Q: What is the target, and how does the starting design sit on it?

A: The target is bacterial translation initiation factor IF-3, and the binder is a nanobody, numbered sequentially along its chain. Every structure and outcome here is computed, and none is measured.

Target sequence: MTIAKDMMVNDGIRARELRLIDQNGDQLGVKTKAEALKVAEQADLDVVLVAPKAKPPVARIMDYGKYRFEQQKKNVKLVKNKK

Starting nanobody: EVQLVESGGGLVQPGGSLRLSCAASGRVSSLKTVGWFRQAPGQEREFVALIRWISGSTDYSDSAKGRFTISRDNAKNTVYLQMNSLKPEDTGVYFCAAMLRDFPSTIYWGQGTQVTVSS

Folding the sequences together gives this model.
């Protein structure tokens, strides 16, 4: 079940306003969700919640697809070691 | 959900070329990232290349740079991996992988296509 994680990325984010950090770690201030998505799309990146309980929630612009692909490599290694 | 079908694998001599295809069907309007992984027997599955569906921008592993090219055909919902200057080390099963914008927590995998580089 991955529905909770999907609520932390792009259109799944429910918050109307976000404190936005760009891909370089620079703070862009408080943006609406729509403004954050536009910034991410122009950079071919994604909006990802990193502090969902903050007020307003904090999100970072990052390449979520590449991040997820790189994680797949690690998961395969762990299965082998348990035998 | 999306279905991925790889093709184009085979036996080739060192220095040869192959072109792999990955045909996507189903929820293809939501494609975000599509790429290739490979796995040799007894080895970890390793990243080879990815293409970002909307922009067309790409990334490669160090072992793929300069020899492999990933590309896409939007009209056919198909991704390609052109493999040149193949080496025995490139032998393995090549898997297509995709992530959808709507369900970024799920990675969809194809069944794989065998590539064998041998004399």
């Amino acid at each position: 079940m991955t529905i909770a994680k999907d609520m932390m990325v792009n259109d799944g984010i429910r918050a109307r306003e976000l404190r936005l950090i760009d891909q370089n770690g620079d703070q862009l201030g408080v943006k609406t969700k729509a403004e954050a998505l536009k910034v991410a799309e122009q950079a071919d990146l994604d909006v990802v919640l990193v502090a969902p309980k903050a007020k307003p929630p904090v999100a970072r612009i990052m390449d979520y697809g590449k991040y997820r692909f790189e994680q797949q490599k690690k998961n395969v290694k762990l299965v082998k070691n348990k035998k | 959900e999306v279905q991925l079908v790889e093709s184009g694998g085979g036996l080739v001599q060192p220095g040869g070329s192959l072109r792999l295809s990955c045909a996507a069907s189903g929820r293809v309007s939501s494609l975000k990232t599509v790429g290739w992984f490979r796995q040799a027997p007894g080895q970890e599955r390793e990243f080879v290349a990815l293409i970002r569906w909307i922009s067309g921008s790409t990334d490669y592993s160090d072992s793929a740079k300069g020899r492999f090219t990933i590309s896409r055909d939007n009209a056919k919902n198909t991704v390609y991996l052109q493999m040149n200057s193949l080496k025995p080390e490139d032998t393995g099963v090549y898997f297509c992988a995709a992530m959808l914008r709507d369900f970024p927590s799920t990675i969809y995998w194809g069944q794989g296509t065998q590539v064998t580089v041998s004399s």

The binder covers a target helix running from Tyr64 to Val76. Binder residues Thr33, Phe37, Leu50, Ala97 and Ile107 surround the target's Phe69. CDR1 and CDR2 face the target's acidic Asp44, Asp46 and Asp63, while CDR3 reaches its Asp6, Val9, Tyr64 and Arg68. Each variant is compared with the template, meaning the best design so far.

Q: Could R52S cost the binder some of its grip on the target?

A: No, the predicted grip stays about as before. Arg52 in CDR2 forms a salt bridge with target Asp63, and serine replaces it with a hydrogen bond. Binder Ser55 loses target Asp44 and binder Asp59 loses its salt bridge to target Lys66, at no evident net cost. The template is unchanged.

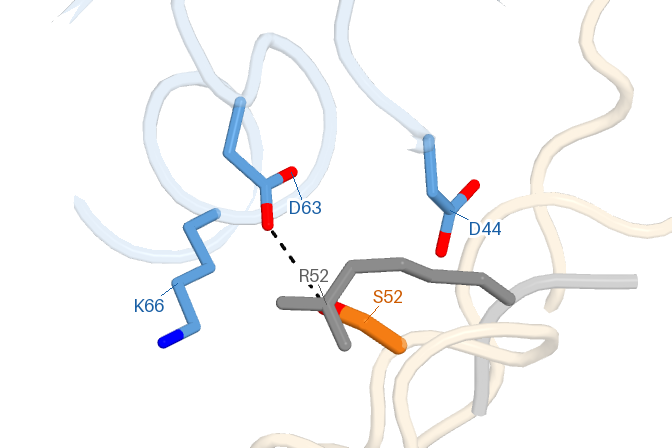
R52S is shown near target Asp44, Asp63 and Lys66, with the old side chain gray, the new one orange and target residues blue. Only one of the repeated predictions is pictured each time, with dashes for its possible hydrogen bonds; the text goes by what most predictions agree on, which may be fewer bonds.

Q: If we swap in L50I, does the binder hold on any differently?

A: Yes, it is predicted to lose hold. Leu50 in CDR2 rests against target Lys66 and Phe69. With isoleucine the binder cannot be placed reliably, so there are no new contacts to read. Branching closer to the backbone may fit this spot poorly.

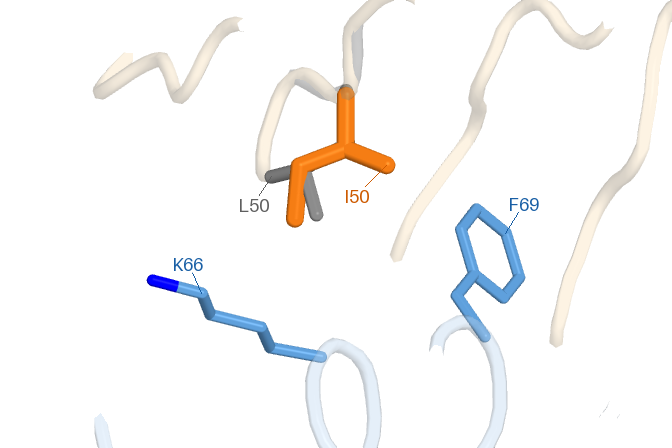
L50I is shown by target Lys66 and Phe69, with the variant laid onto the earlier design's pose.

Q: Is binding better after L50Y, or not?

A: It is predicted to be worse. The position of the binder is again uncertain. A large ring with a hydroxyl might be hard to accommodate where leucine meets target Lys66 and Phe69, but that is only an inference. Leucine stays.

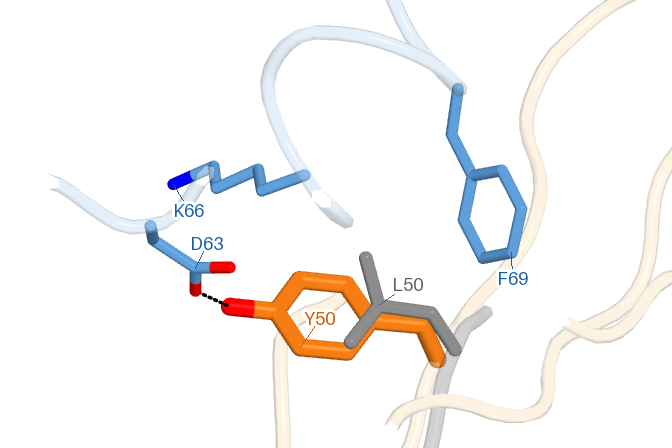
L50Y is shown with target Asp63, Lys66 and Phe69.

Q: What happens to affinity when D59N is introduced?

A: Predicted affinity holds steady. Asp59 in CDR2 forms a salt bridge with target Lys66 but also lies near the like-charged target Asp63. Neutral asparagine still touches Lys66 while shedding both the attraction and the repulsion, which may cancel out. The mutation is not kept.

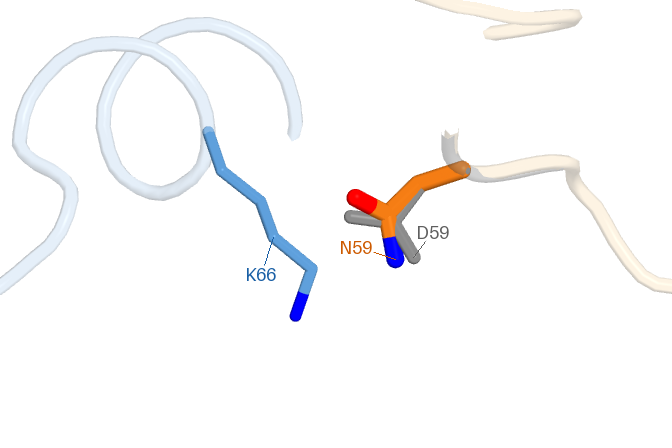
D59N is shown beside target Lys66, with the old binder laid onto the new pose.

Q: Does S105E make the association less stable?

A: No, computed stability is about the same. Ser105 in CDR3 hydrogen-bonds to target Asp6. Glutamate gives that up for a salt bridge with target Arg68 and a hydrogen bond to target Tyr64, and it also touches Lys5 and Asp6 there. Bringing an acid close to Asp6 may offset the gains, and the template stays.

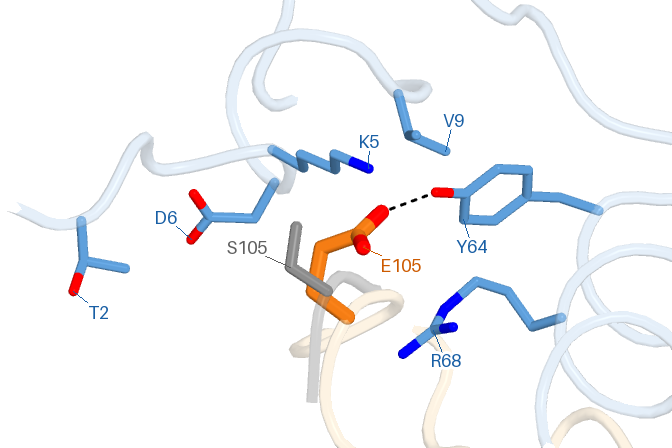
S105E is shown among target Thr2, Lys5, Asp6, Val9, Tyr64 and Arg68.

Q: Could P104Y weaken the binder's grip?

A: No, the modelled grip is much as before. Pro104 in CDR3 nestles against target Val9 and Tyr64. Tyrosine keeps the Tyr64 contact and leaves Val9, reaching instead to hydrogen-bond with target Asp46. It looks like an even trade, so proline remains.

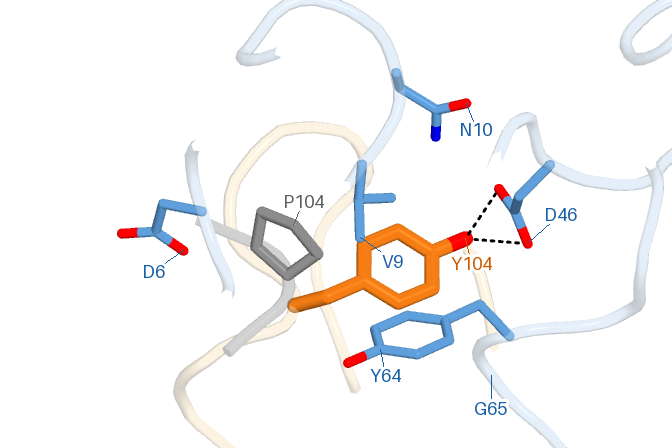
P104Y is shown with target Asp6, Val9, Asn10, Asp46, Tyr64 and Gly65.

Q: With S105N swapped in, does the binder hold on any differently?

A: Yes, it is predicted to hold on better. Serine's hydrogen bonds to target Asp6 give way to bonds from asparagine to target Tyr64, Arg68 and the backbone of Met7, while Asp6 stays in contact. An amide can both donate and accept hydrogen bonds without glutamate's charge, which probably suits this mix of acidic and basic neighbors. This variant becomes the template.

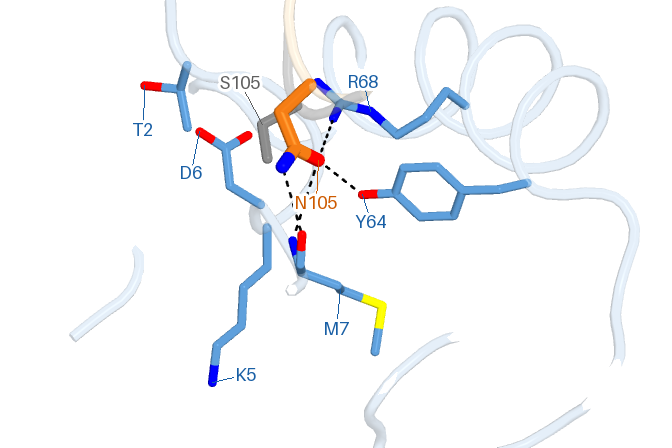
S105N is shown among target Thr2, Lys5, Asp6, Met7, Tyr64 and Arg68.

Q: Does P104L improve binding, or not?

A: No, predicted binding is worse. Leucine touches target Val9 and Tyr64 just as proline does, so the contacts do not explain the drop. Proline may help by stiffening the loop, a loss that tyrosine could have offset with its bond to target Asp46.

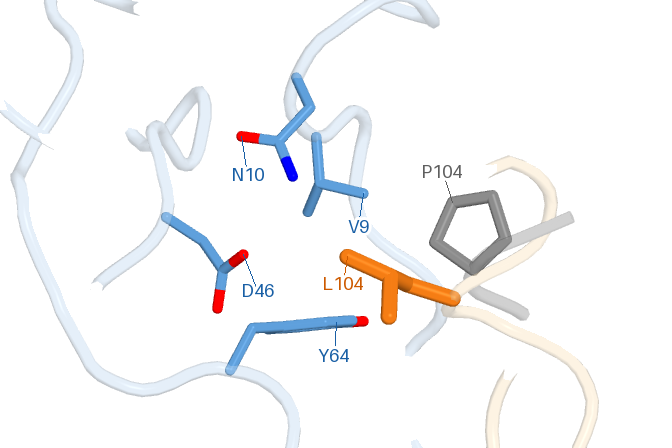
P104L is shown with target Val9, Asn10, Asp46 and Tyr64.

Q: How does affinity respond to R52V?

A: Predicted affinity falls. The salt bridge to target Asp63 disappears, and valine only grazes that residue and target Asp44. Since serine is tolerated and still bonds to Asp63, this acidic patch seems to need a polar partner, though not necessarily a charged one. Arginine stays.

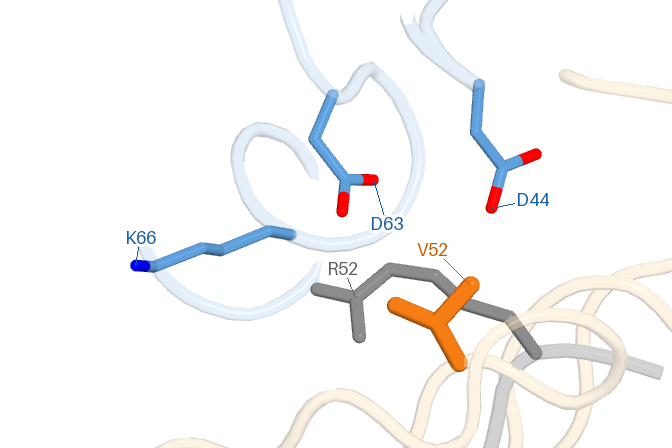
R52V is shown near target Asp44, Asp63 and Lys66.

Q: Does I107V destabilize the association?

A: Yes, the association is predicted to become less stable. Ile107 in CDR3 lies against target Phe69 and Gln72. Valine, shorter by one carbon, reaches only Gln72, so the likely cost is poorer nonpolar cover of the Phe69 ring.

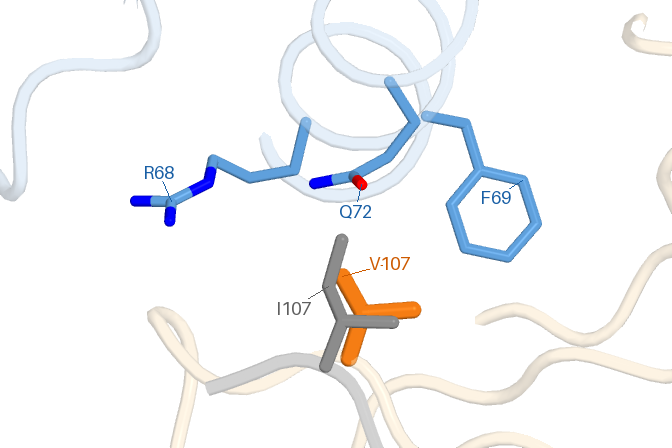
I107V is shown against target Arg68, Phe69 and Gln72.

Q: Could M99F cost the binder some grip?

A: Yes, the modelled grip loosens. Met99 in CDR3 lies along the target helix at Gly65, Arg68 and Phe69, and phenylalanine meets the same residues. The contacts offer no clear cause, though a rigid ring may settle less easily against the helix.

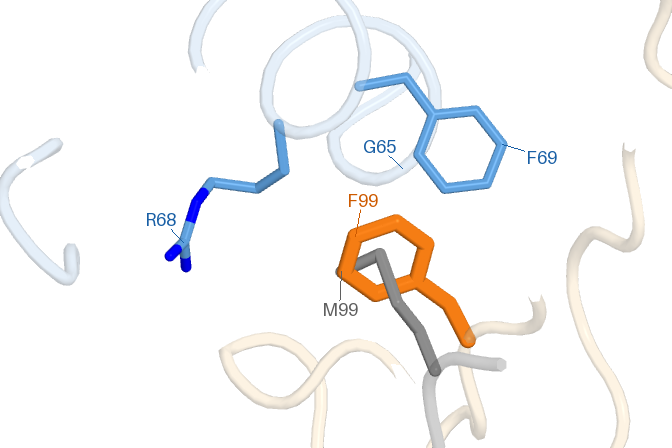
M99F is shown against target Gly65, Arg68 and Phe69.

Q: If we swap in L50F, does the hold change?

A: Yes, the predicted hold is weaker. Phenylalanine keeps leucine's contacts with target Lys66 and Phe69, but binder Ala97 no longer touches Phe69. The bulkier ring may disturb the fit around that residue, which would agree with the tyrosine result.

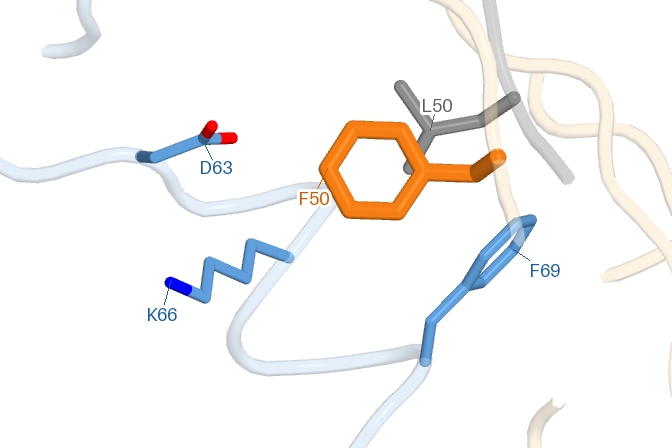
L50F is shown with target Asp63, Lys66 and Phe69.

Q: Is binding better after L50D, or not?

A: It is predicted to be far worse, and no trustworthy arrangement of the complex emerges. Aspartate would put a charge where leucine covers target Phe69, not far from the acidic target Asp63. Either could plausibly outweigh any attraction to target Lys66.

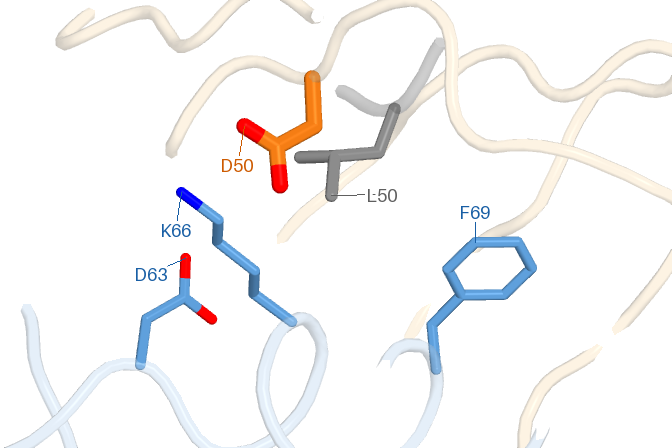
L50D is shown with target Asp63, Lys66 and Phe69.

Q: What happens to affinity with L50R?

A: Computed affinity falls. Arginine forms a salt bridge with target Asp63 but abandons target Lys66 and Phe69. Binder Thr33 also loses Phe69, and binder Asp59 loses Lys66. The new charge pair apparently cannot replace a well-fitted nonpolar contact, so the template keeps leucine.

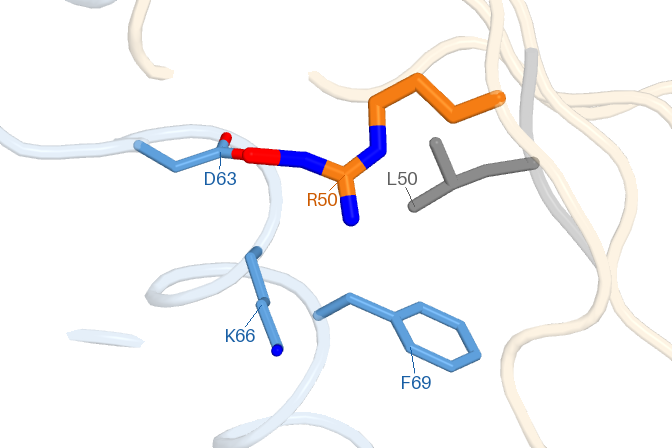
L50R is shown with target Asp63, Lys66 and Phe69.

Q: Does K32H make the association less stable?

A: No, it is predicted to become more stable. Lys32 in CDR1 forms a salt bridge with target Asp46, and histidine makes a hydrogen bond there instead. Binder Thr33 gains contact with target Gly65, and binder Met99 shifts from target Phe69 to Tyr64. A shorter, less flexible polar partner may let the loop seat better. This variant is the new template.

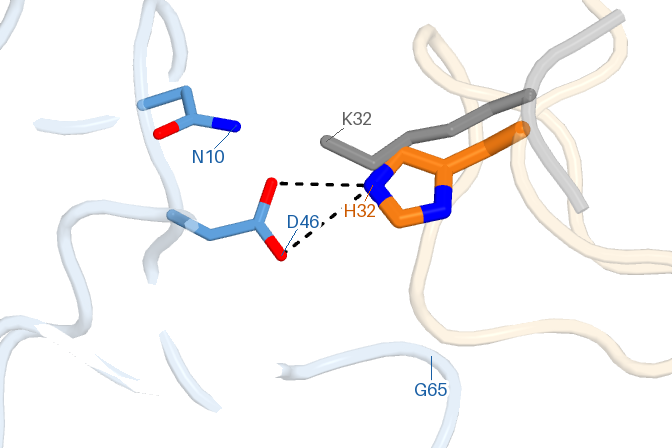
K32H is shown near target Asn10, Asp46 and Gly65.

Q: Could M99I loosen the grip?

A: No, the predicted grip stays about the same. Isoleucine keeps methionine's contacts with target Gly65 and Arg68 and exchanges target Tyr64 for Phe69, while binder Asn105 loses a hydrogen bond to Arg68. The site seems to accept these nonaromatic chains more readily than a ring. Methionine is retained.

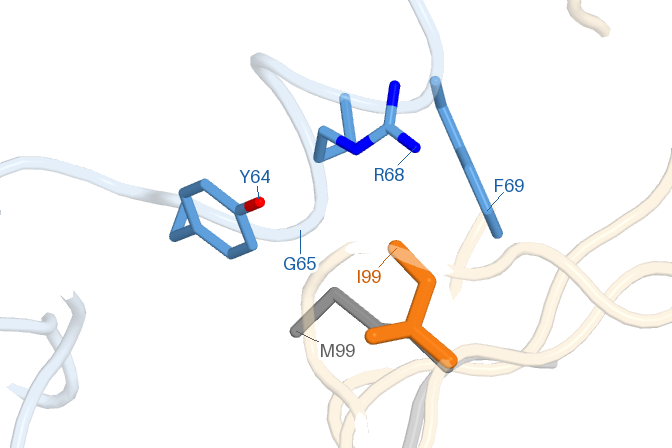
M99I is shown against target Tyr64, Gly65, Arg68 and Phe69.

Q: With P104A swapped in, does the binder hold on differently?

A: Yes, it is expected to lose hold. Alanine still touches target Val9 and Tyr64, so the contacts again leave the result unexplained. With a smaller and a larger aliphatic residue both doing worse, proline's constraint on the backbone is a plausible reason to keep it.

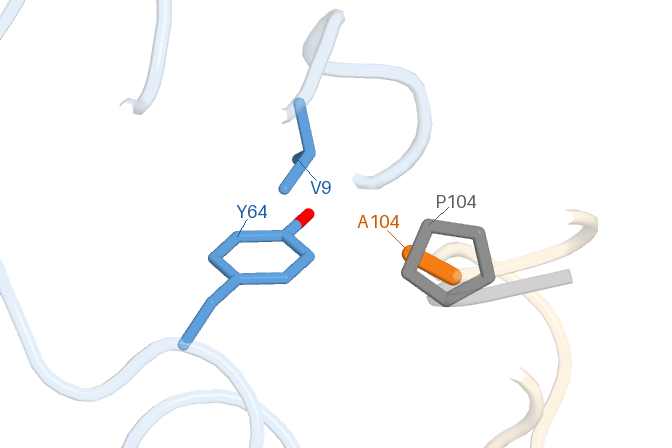
P104A is shown beside target Val9 and Tyr64.

Q: Does binding improve after H32M, or not?

A: No, it is predicted to be worse. Methionine gives up histidine's hydrogen bond to target Asp46 and only brushes that residue and target Gly65. Binder Arg52 gains contact with target Asp44, apparently without making up the loss. Asp46 seems to need a polar partner, and histidine stays.

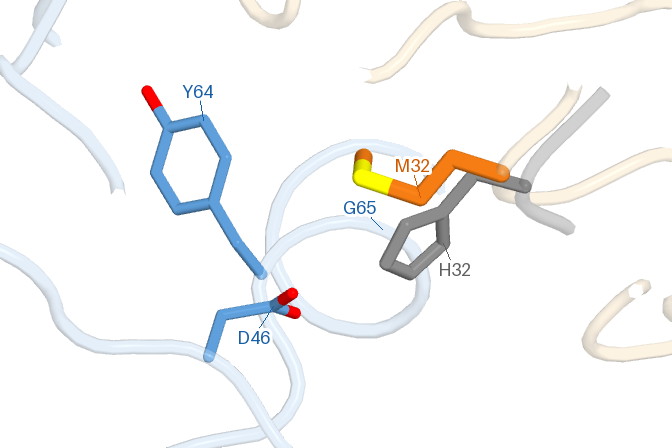
H32M is shown near target Asp46, Tyr64 and Gly65.

Q: What happens to affinity when I54S is introduced?

A: Predicted affinity rises. Ile54 in CDR2 has no lasting contact with the target, whereas serine hydrogen-bonds to target Asp44. Binder Arg52 also engages Asp44, through a salt bridge and a hydrogen bond to its backbone. A small hydroxyl side chain probably lets the loop draw closer to this acidic patch. The mutation is carried forward.

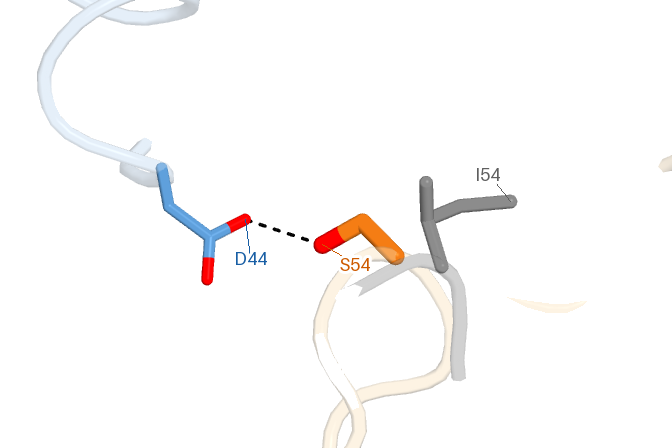
I54S is shown beside target Asp44.

Q: Which design is best overall?

A: The one carrying K32H+I54S+S105N. It is predicted to bind far better than the starting design, and its interface is modelled with confidence.

Final nanobody: EVQLVESGGGLVQPGGSLRLSCAASGRVSSLHTVGWFRQAPGQEREFVALIRWSSGSTDYSDSAKGRFTISRDNAKNTVYLQMNSLKPEDTGVYFCAAMLRDFPNTIYWGQGTQVTVSS

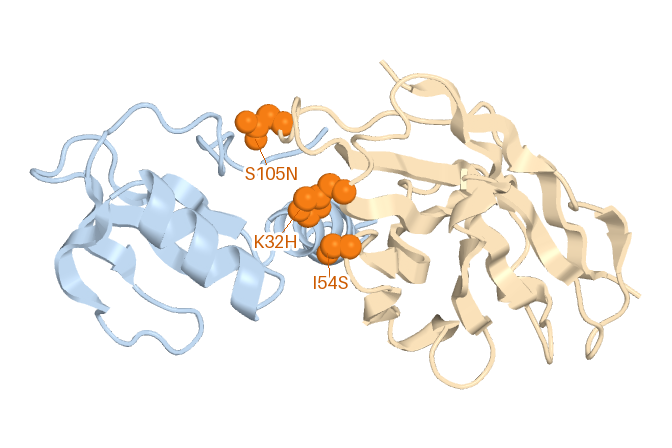
The whole final complex is shown with the target pale blue, the binder pale orange and the side chains that differ from the start as orange spheres.

Q: What does this target want from a binder?

A: The predictions favor a closely fitted nonpolar center with polar edges. Target Phe69 is surrounded by binder Thr33, Phe37, Leu50, Ala97 and Ile107. Leucine beats every alternative tried at 50, and isoleucine beats valine at 107. Next to them, position 99 takes methionine or isoleucine against the helix.

The target's Asp44, Asp46 and Asp63 favor hydrogen-bond donors, supplied by binder His32, Arg52, Ser54 and Ser55. In CDR3, the predictions favor neutral Asn105 for linking target Met7, Tyr64 and Arg68, and Pro104 against target Val9 and Tyr64, though tyrosine at 104 does about as well in the earlier template.

They argue against aromatic rings at binder positions 50 and 99, charge at 50 (aspartate above all), nonpolar replacements at 32 and 52, and leucine or alanine at 104. Nor do they reward salt bridges for their own sake: those added at 50 and 105 bring no gain, and the one at 59 appears dispensable.